Q: The target is a bacterial response regulator receiver domain protein, and the binder is a 71-residue minibinder. How does the starting design sit on the target?
Target sequence: MRKVAGLERILLIDDDEMANFIHQRAIKKLELDVQVDVAHDGVVALDILKSNRSPNLIFLDIRMPRMDGWEFLEEYRKLNSNEKERIIILMLTTSLNPDDQERSQKFEEISLYINKPLSPEKLETIIEQFFKNAV
Starting design: MAYDVELLRREEETPDSQRARVRIDGRSYMVQALKDGEVVAHLIEDGKYRGEPILLPPEVAEEVRRALRSQ

Structure prediction before any mutation:
Amino acid sequence: MRKVAGLERILLIDDDEMANFIHQRAIKKLELDVQVDVAHDGVVALDILKSNRSPNLIFLDIRMPRMDGWEFLEEYRKLNSNEKERIIILMLTTSLNPDDQERSQKFEEISLYINKPLSPEKLETIIEQFFKNAV
Amino acid sequence: MAYDVELLRREEETPDSQRARVRIDGRSYMVQALKDGEVVAHLIEDGKYRGEPILLPPEVAEEVRRALRSQ
Repeated sequence: MRKVAGLERILLIDDDEMANFIHQRAIKKLELDVQVDVAHDGVVALDILKSNRSPNLIFLDIRMPRMDGWEFLEEYRKLNSNEKERIIILMLTTSLNPDDQERSQKFEEISLYINKPLSPEKLETIIEQFFKNAV
Repeated sequence: MAYDVELLRREEETPDSQRARVRIDGRSYMVQALKDGEVVAHLIEDGKYRGEPILLPPEVAEEVRRALRSQ
């Protein structure tokens, strides 16, 4: 099991069961020493953020029932938490729509806007970019 | 084993995957073919997903990929 400094908990926010299966499998293939939580909508995701299971890395899907990814980000912005400074949020999409890409740039909370699905290779690149530079 | 795979409808395509509805031996699935050649499938019955997604065996995955390459 690989330990990555600053990466202890991953939260997948996505109502798509196939996506969650694929992404959990990709994480498992990297043999990371991390806990993975899944939230099927933004409301559940916010509850997790308010608990003692706050993540270090969030993969946020845009299109979800009840509370979509954009609505989640608006609520996330309202949270008063010390934990937020240690949380990286990546927004996931099936299409790199220019309108959504432009909208994502208006949210400081989003570190990257990327295509689904996450592969082990993409996940490794993300880890190198955001976590492993601290040796 | 030979499998009877029929492409029913293409759903989504990204640079790294294709998602489609297929029929495999008379049963409907949503499948997602990944860049590494793996195919994930989720059974659809009566308009609803059933059970959990699964990883298709390599020989079935190949037949699905073949169907996705043809029209």

A: Its four strands and the loops around them lie against target helices carrying Glu17, Met18, Phe21, Ile22, Arg25, Lys29 and Lys122, and against loops carrying Asp16, Thr94, Lys116 and Pro117. The middle is largely greasy: the binder's Met30, Gln32, Leu34, Val40, His42 and Pro53 rest on Met18, Phe21 or Ile22, and the last two also touch Glu17. Charge pairs surround it. The binder's Arg19 pairs with the target's Asp16, its Asp16 with Lys122, its Asp36 with Lys29, and its Glu38 with both Arg25 and Lys29. At one edge, Glu12 and Thr14 lie on Thr94, Ser17 lies on Pro117, and the Thr14 side chain hydrogen-bonds to the backbone of Lys116. The structures and the binding effects described here are all a prediction model's reasonable guesses; none has been measured.

Q: The first candidate combines E13R, Q32E and H42Q. Glu13 is on the first strand with no steady target contact, Gln32 lies on Ile22, and His42 lies on Glu17 and Met18. What happens?

A: This is a better predicted binder, so all three mutations enter the template. Gln42 now hydrogen-bonds to Glu17 and keeps its place against Met18. Glu32 still lies on Ile22, and Arg13 makes only marginal contact with Thr94. The new hydrogen bond may contribute, since an amide is a good polar partner for a carboxylate, but the three changes are not separated, so none can claim the gain.

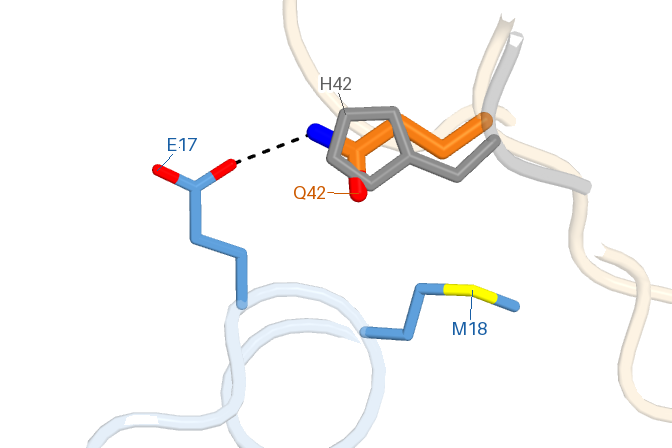
Close-up of H42Q beside the target's Glu17 and Met18, with the old side chain gray, the new one orange and the target's residues blue. Here and below, any dashes link polar atoms that lie close in one sampled model; some don't hold up in repeat predictions, and the text doesn't count them.

Q: Next come L34I, E38R and I54L together. In the template, Leu34 covers Ile22, Glu38 pairs with Arg25 and Lys29, and Ile54 lightly touches Phe21. Does the set help?

A: It is predicted to be very harmful, and the template stays as it is. The model does not settle on a reliable placement for this candidate, so there are no new contacts to read. One likely problem is charge: E38R puts a positive side chain where a negative one had faced two positive target residues. L34I and I54L swap one greasy side chain for another, and their separate effects remain unknown.

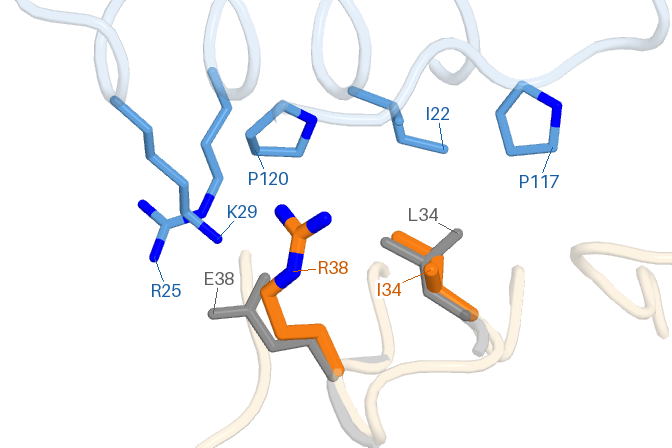
Close-up of E38R and L34I, laid onto the earlier design's pose, near the target's Ile22, Arg25, Lys29, Pro117 and Pro120.

Q: What about E32L with P53S? The first puts a greasy side chain over Ile22; the second puts a small polar one in the loop that covers Glu17, Met18 and Phe21.

A: A large predicted loss follows, and neither mutation is kept. Leu32 still covers Ile22. Ser53 gains hydrogen bonds to Glu17 from both its backbone and its side chain, and stays against Phe21, but it no longer covers Met18. Elsewhere, Thr14 loses its bond to the Lys116 backbone, Arg19 loses Met18, and Asp36 loses Lys29. The new polar contacts evidently don't make up for the wider losses, though the pair cannot be untangled.

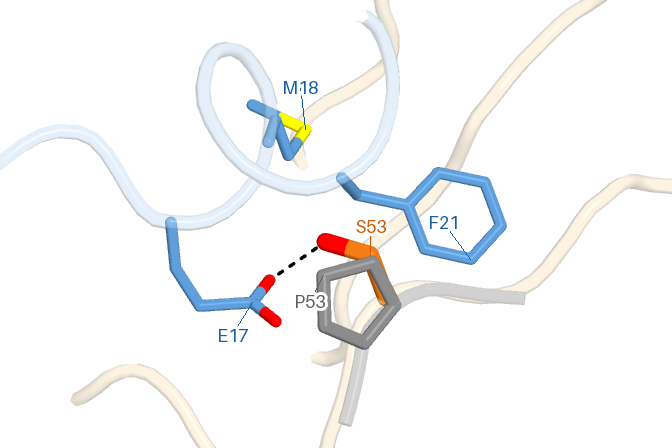
Close-up of P53S with the target's Glu17, Met18 and Phe21.

Q: Now a single mutation, D16E. The binder's Asp16 sits in a loop and pairs with Lys122. Glutamate has the same charge on a longer side chain. Is that harmless?

A: No, it is predicted to diminish binding, by a plain margin, and the template keeps Asp16. Glu16 rests against Pro117 and no longer pairs with Lys122. Since the charge is unchanged, the extra length is the likely culprit: the shorter acid seems to suit this spot better.

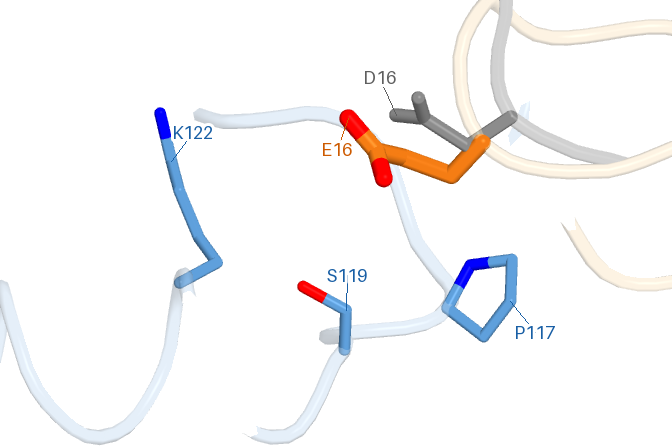
Close-up of D16E near the target's Pro117, Ser119 and Lys122.

Q: Y3S replaces a large aromatic side chain near the start of the binder with a small polar one. Tyr3 has no steady contact with the target. Does it matter?

A: It is predicted to be harmless, with binding about the same; the template is left with Tyr3. Neither Tyr3 nor Ser3 holds a steady contact with the target, which fits the lack of any clear effect. The position looks tolerant of this change.

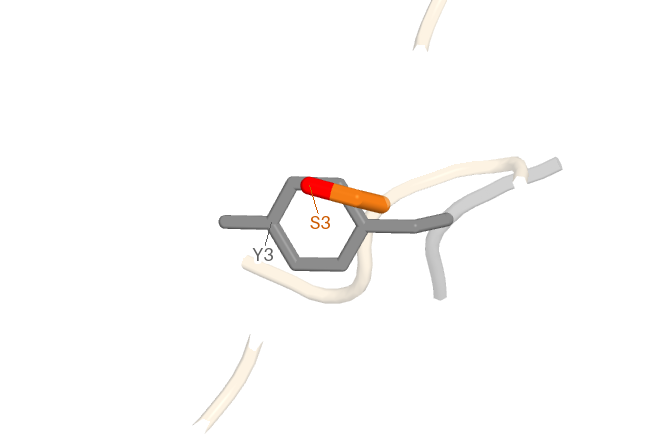
Close-up of Y3S, where no target residue is near enough to be drawn.

Q: The next candidate pairs Y29W, on the third strand, with E63A, on the binder's helix. Neither original residue steadily touches the target. Can such changes count?

A: They can: together they are predicted to boost binding, and both join the template. Yet Trp29 and Ala63 don't steadily touch the target either, and Val40 even gives up its contact with Met18 while keeping Phe21 and Ile22. The contacts therefore don't explain the gain, and nothing here shows which mutation matters more.

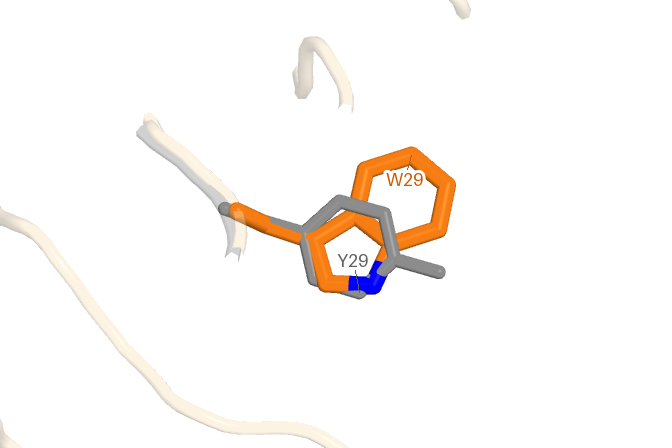
Close-up of Y29W, with no target residue near enough to be drawn.

Q: With that template, consider R13K, R19H and V40A. Arg13 grazes Thr94, Arg19 pairs with the target's Asp16 and covers Met18, and Val40 covers Phe21 and Ile22. How does the trio fare?

A: It is a much poorer predicted binder, and the template does not change. His19 keeps no steady target contact, so both the charge pair and the cover on Met18 go. Lys13 loses even the slight touch on Thr94. Ala40 sits against Met18, Phe21 and Ile22, but Gln42 lets go of Met18. Losing the pairing at position 19 is a plausible part of the harm, though three changes came together.

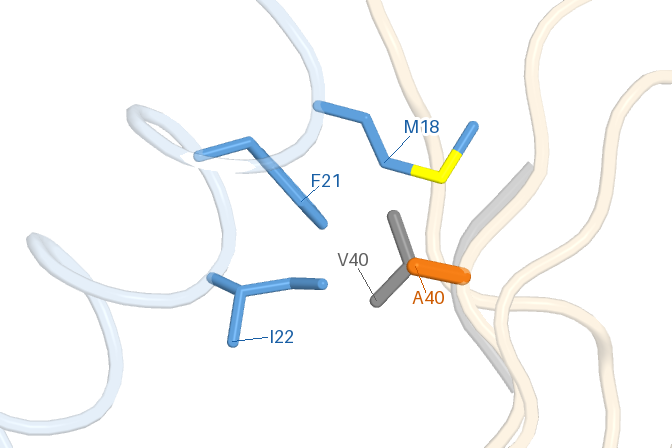
Close-up of V40A beside the target's Met18, Phe21 and Ile22.

Q: R50K swaps one positively charged side chain for another, in a loop where Arg50 has no steady target contact. What is its effect?

A: There is no clear effect: the candidate is predicted to bind about as well as the template, which retains Arg50. Lys50 makes no steady target contact either. With the charge preserved and nothing on the target engaged, a neutral result is unsurprising.

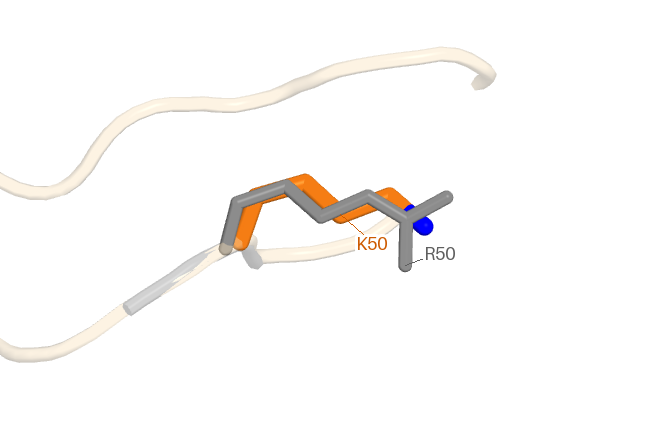
Close-up of R50K, with no target residue near enough to be drawn.

Q: S17A and V31L come together. Ser17 lies on Pro117 from the second strand, while Val31 makes slight contact with Met18 from the third. One loses a hydroxyl and the other gains bulk. Is the result better?

A: It is far inferior by the score, which is itself a prediction, so Ser17 and Val31 remain. The puzzle is that the listed contacts hold: Ala17 still lies on Pro117, and Leu31 still makes slight contact with Met18. They do not explain the large loss, nor do they show which mutation causes it.

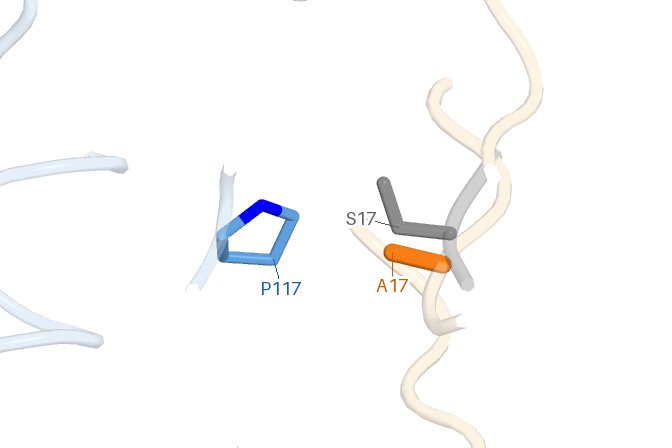
Close-up of S17A against the target's Pro117.

Q: Then T14L with Q42N. Thr14 lies on Thr94 and hydrogen-bonds to the Lys116 backbone; Gln42 hydrogen-bonds to Glu17 and lies on Met18. What becomes of those contacts?

A: Both hydrogen bonds disappear, and the candidate is predicted to be very harmful to binding, so the template stands. Leu14 still covers Thr94 but has no polar group to reach the Lys116 backbone. Asn42 still touches Met18, yet its shorter side chain makes no bond to Glu17. Losing two polar links is a reasonable explanation, with the share of each unknown.

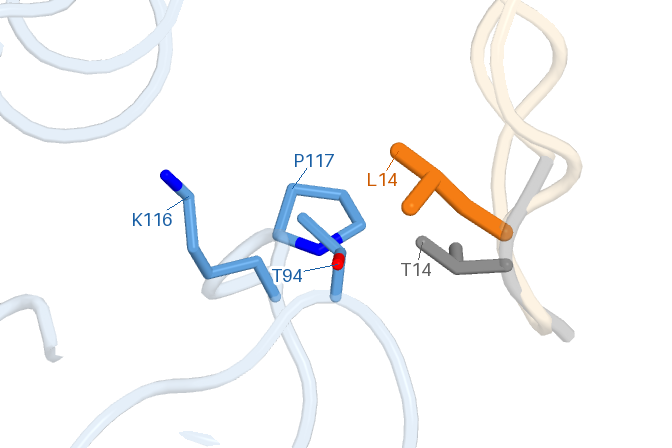
Close-up of T14L near the target's Thr94, Lys116 and Pro117.

Q: E38G is tried alone. It removes the whole side chain that pairs with Arg25 and Lys29. Can the neighbors cover for it?

A: Not fully: this is a poorer predicted binder by a plain margin, and Glu38 stays in the template. Gly38 only brushes Arg25. The binder's Asp36 picks up a charge pair with Arg25, but that doesn't restore the predicted binding. The likely reason is the missing negative charge opposite two positive residues.

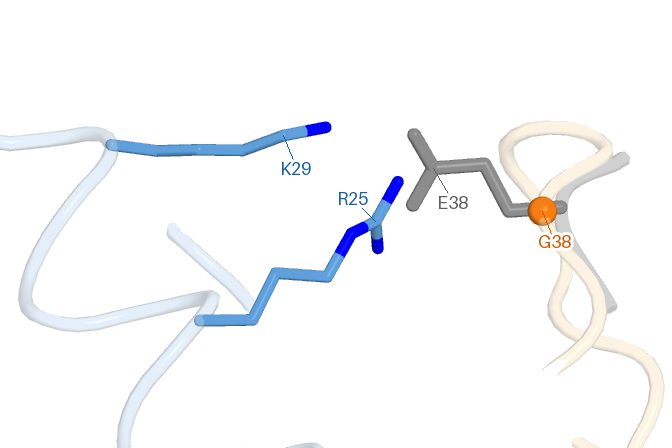
Close-up of E38G with the target's Arg25 and Lys29.

Q: What of P15S, D16Q and V40M in one candidate? Pro15 grazes Asn115, the binder's Asp16 pairs with Lys122 and rests on Pro117, and Val40 covers Phe21 and Ile22.

A: A large predicted loss, despite several new contacts; all three are set aside. Ser15 hydrogen-bonds to Asn115, Met40 spreads over Met18, Phe21, Ile22 and Arg25, and Glu32 also reaches Met18. Against that, Gln16 keeps Pro117 but loses the charge pair with Lys122, while Met30 and Gln42 both lose Met18. A neutral side chain cannot replace the acid's charge, which may account for part of the drop, but the three effects are not isolated.

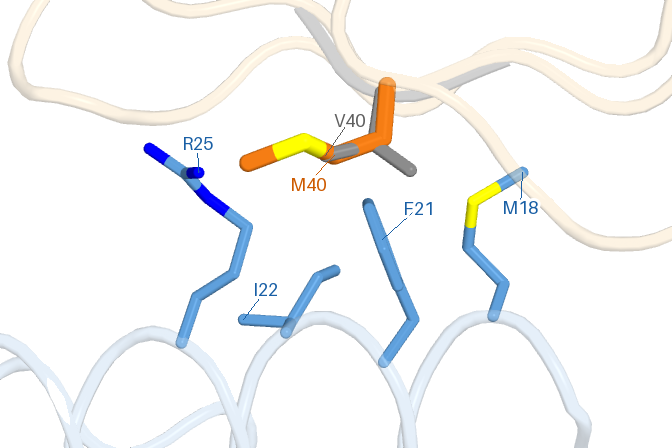
Close-up of V40M among the target's Met18, Phe21, Ile22 and Arg25.

Q: L34F stands alone. Leu34 covers Ile22 from the third strand, and phenylalanine offers a larger, aromatic side chain. Is more greasy surface an advantage there?

A: Not here: it is predicted to diminish binding greatly, and Leu34 is retained. Phe34 covers Ile22 and also reaches Pro117. Meanwhile Ser17 loses Pro117, and Thr14 loses both Thr94 and its bond to the Lys116 backbone. The bulkier ring probably disturbs that neighboring edge, at a cost greater than the contact it adds.

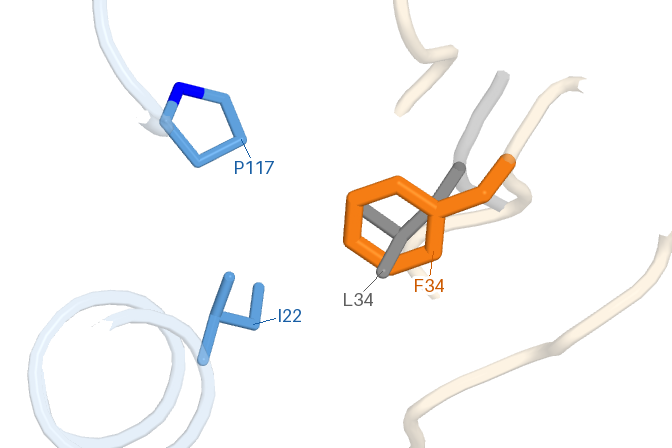
Close-up of L34F with the target's Ile22 and Pro117.

Q: R19N is also a single mutation. It replaces the long, positive side chain that pairs with the target's Asp16 and covers Met18 with a short, neutral one. What follows?

A: Predicted binding falls heavily, and Arg19 stays. The model gives no dependable placement for the candidate, so its contacts cannot be described. Still, asparagine has no charge to pair with the target's Asp16, which is a likely reason for the harm.

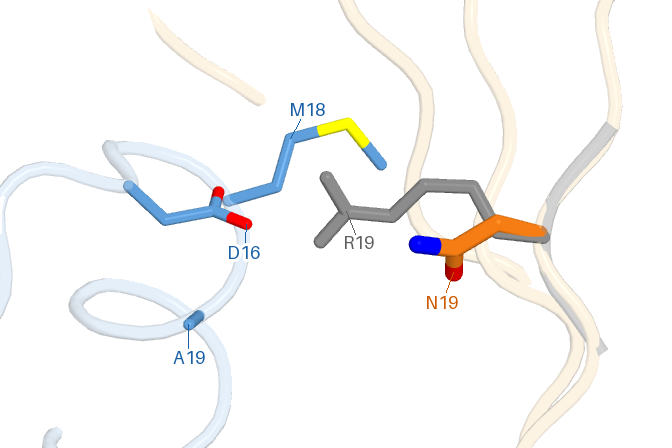
Close-up of R19N, laid onto the earlier design's pose, near the target's Asp16, Met18 and Ala19.

Q: L55S changes a loop residue that only lightly meets Phe21 and Arg25. Is such a marginal contact dispensable?

A: Apparently not, because the candidate is a far poorer predicted binder, and the template keeps Leu55. Ser55 has the same light contacts with Phe21 and Arg25, so the listed contacts don't explain the size of the loss. Trading a greasy side chain for a small polar one may be unfavorable here, but that is only an inference.

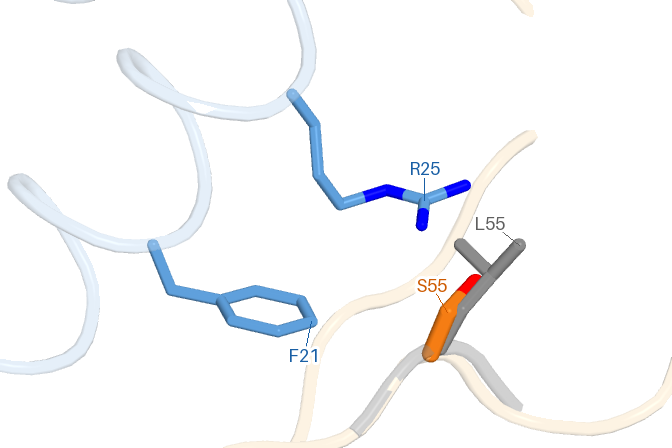
Close-up of L55S beside the target's Phe21 and Arg25.

Q: E52P alters the same loop, just before Pro53. Glu52 has no steady target contact. Does proline make any difference?

A: Yes, it is predicted to be helpful, by a plain margin, and Pro52 enters the template. Because it is the only mutation in this candidate, the gain belongs to it. Pro52 does not steadily touch the target either, so the contacts give no reason for the improvement.

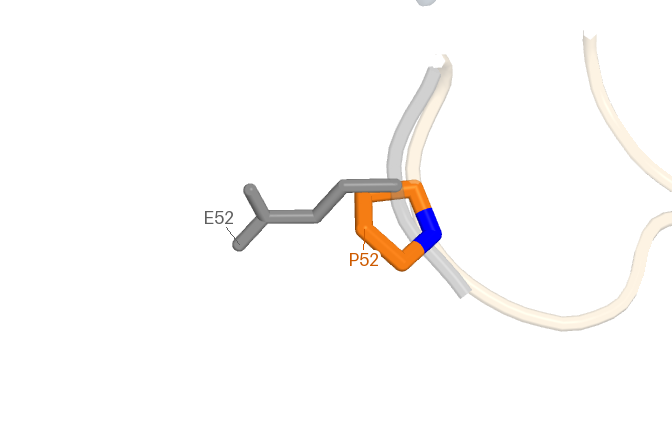
Close-up of E52P, with no target residue near enough to be drawn.

Q: On that updated template, R19H is combined with E32L. Arg19 pairs with the target's Asp16 and covers Met18, while Glu32 lies on Ile22. How does this pairing do?

A: It is predicted to be strongly harmful, so Arg19 and Glu32 remain. His19 merely grazes the target's Asp16, and its cover on Met18 is gone. Leu32 still lies on Ile22. The binder's Asp16 also loses Lys122, and Thr14 loses the Lys116 backbone. The weakened contact at position 19 is a likely contributor, but the cost of E32L alone cannot be read from this.

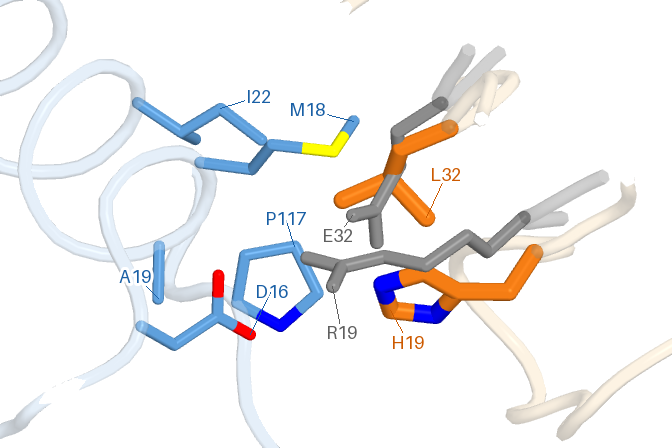
Close-up of E32L and R19H near the target's Asp16, Met18, Ala19, Ile22 and Pro117.

Q: R19K keeps the positive charge, and it comes with M30F and I54W, two larger aromatic side chains near Met18 and Phe21. Does keeping the charge rescue position 19?

A: Not in this company: the candidate is far inferior in predicted binding, and the template is unchanged. Lys19 only skims the target's Asp16 and Thr94, without the firm charge pair or the cover on Met18. Phe30 still lies on Met18 and Trp54 still lightly meets Phe21, but Thr14 loses Thr94. Positive charge alone may not be enough at position 19, although the two aromatic changes could share the blame.

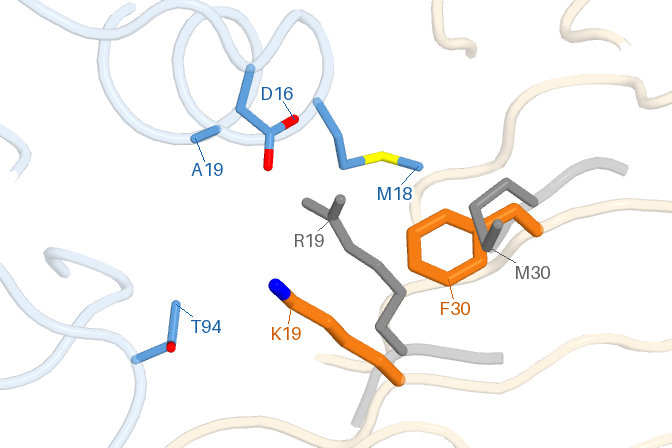
Close-up of R19K and M30F near the target's Asp16, Met18, Ala19 and Thr94.

Q: Consider M30Y with E38L. Met30 covers Met18, and Glu38 pairs with Arg25 and Lys29. What do a tyrosine and a greasy leucine do in their places?

A: Together they bring a large predicted loss, and neither is adopted. Tyr30 still covers Met18, but Leu38 only brushes Arg25, and both of Glu38's charge pairs vanish. Asp36 loses Lys29 as well, Arg19 loses Met18, and Thr14 loses the Lys116 backbone. An uncharged side chain facing two positive residues is a probable part of the problem; the effect of M30Y is not isolated.

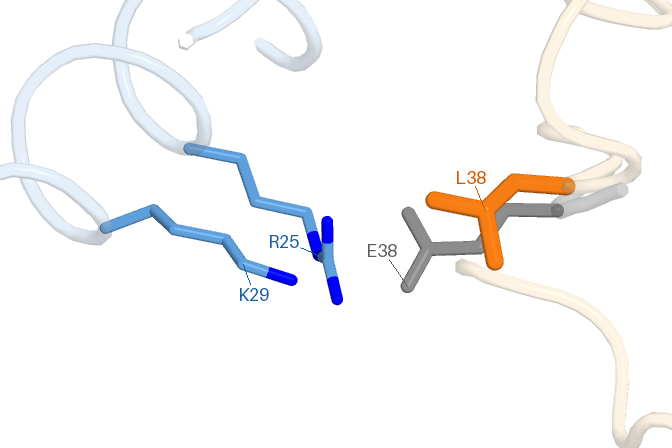
Close-up of E38L with the target's Arg25 and Lys29.

Q: Which design is the overall best, and how does it compare with the start?

A: The best is the template that carries E13R, Y29W, Q32E, H42Q, E52P and E63A. It is predicted to bind far better than the starting design, and its modelled interface is a confident one. Most of the original contacts persist; the clearest new one is the hydrogen bond from Gln42 to Glu17.
Final design: MAYDVELLRREERTPDSQRARVRIDGRSWMVEALKDGEVVAQLIEDGKYRGPPILLPPEVAEAVRRALRSQ

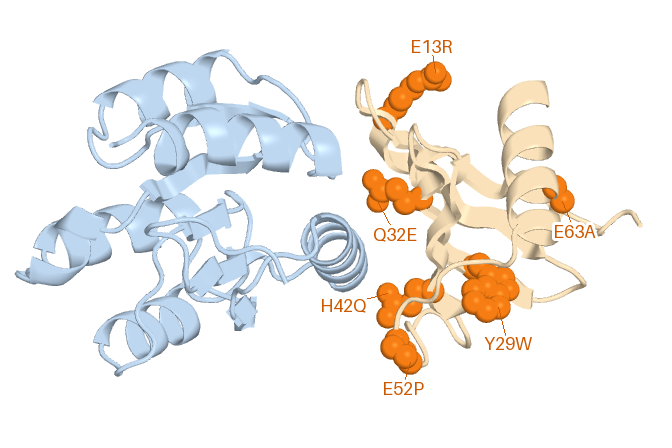
The whole final complex, with the target pale blue, the binder pale orange, and the side chains that differ from the start shown as orange spheres.

Q: So what does this target want from a binder, and what should be avoided?

A: The predictions favor a greasy center ringed by well-matched charges. Position 19 wants arginine, paired with the target's Asp16 and lying on Met18: asparagine alone is very harmful, and histidine and lysine do badly in combinations. Position 38 wants a negative charge facing Arg25 and Lys29; glycine alone costs binding, and arginine and leucine appear only in failing sets. Position 16 favors aspartate for Lys122, since even glutamate is worse.

In the center, leucine at 34 suits Ile22 better than phenylalanine does. Leucine at 55 matters more than its light contacts suggest. Met30, Val40 and Pro53 cover the greasy patch around Met18 and Phe21, but their replacements were never tested alone, so how strictly they are needed stays open.

At the polar positions, Thr14 reaches the Lys116 backbone and Gln42 reaches Glu17. Keeping both seems prudent, though they were lost together. Ser17 belongs with the cautious choices too, as its change was paired with another.

Away from the contacts, positions 3 and 50 tolerate the changes tried, while proline at 52 helps for reasons the contacts don't show. What to avoid, then, is removing or reversing the matched charges, adding bulk at 34, and assuming that more contacts mean better binding: several candidates gain contacts and are still predicted to bind worse.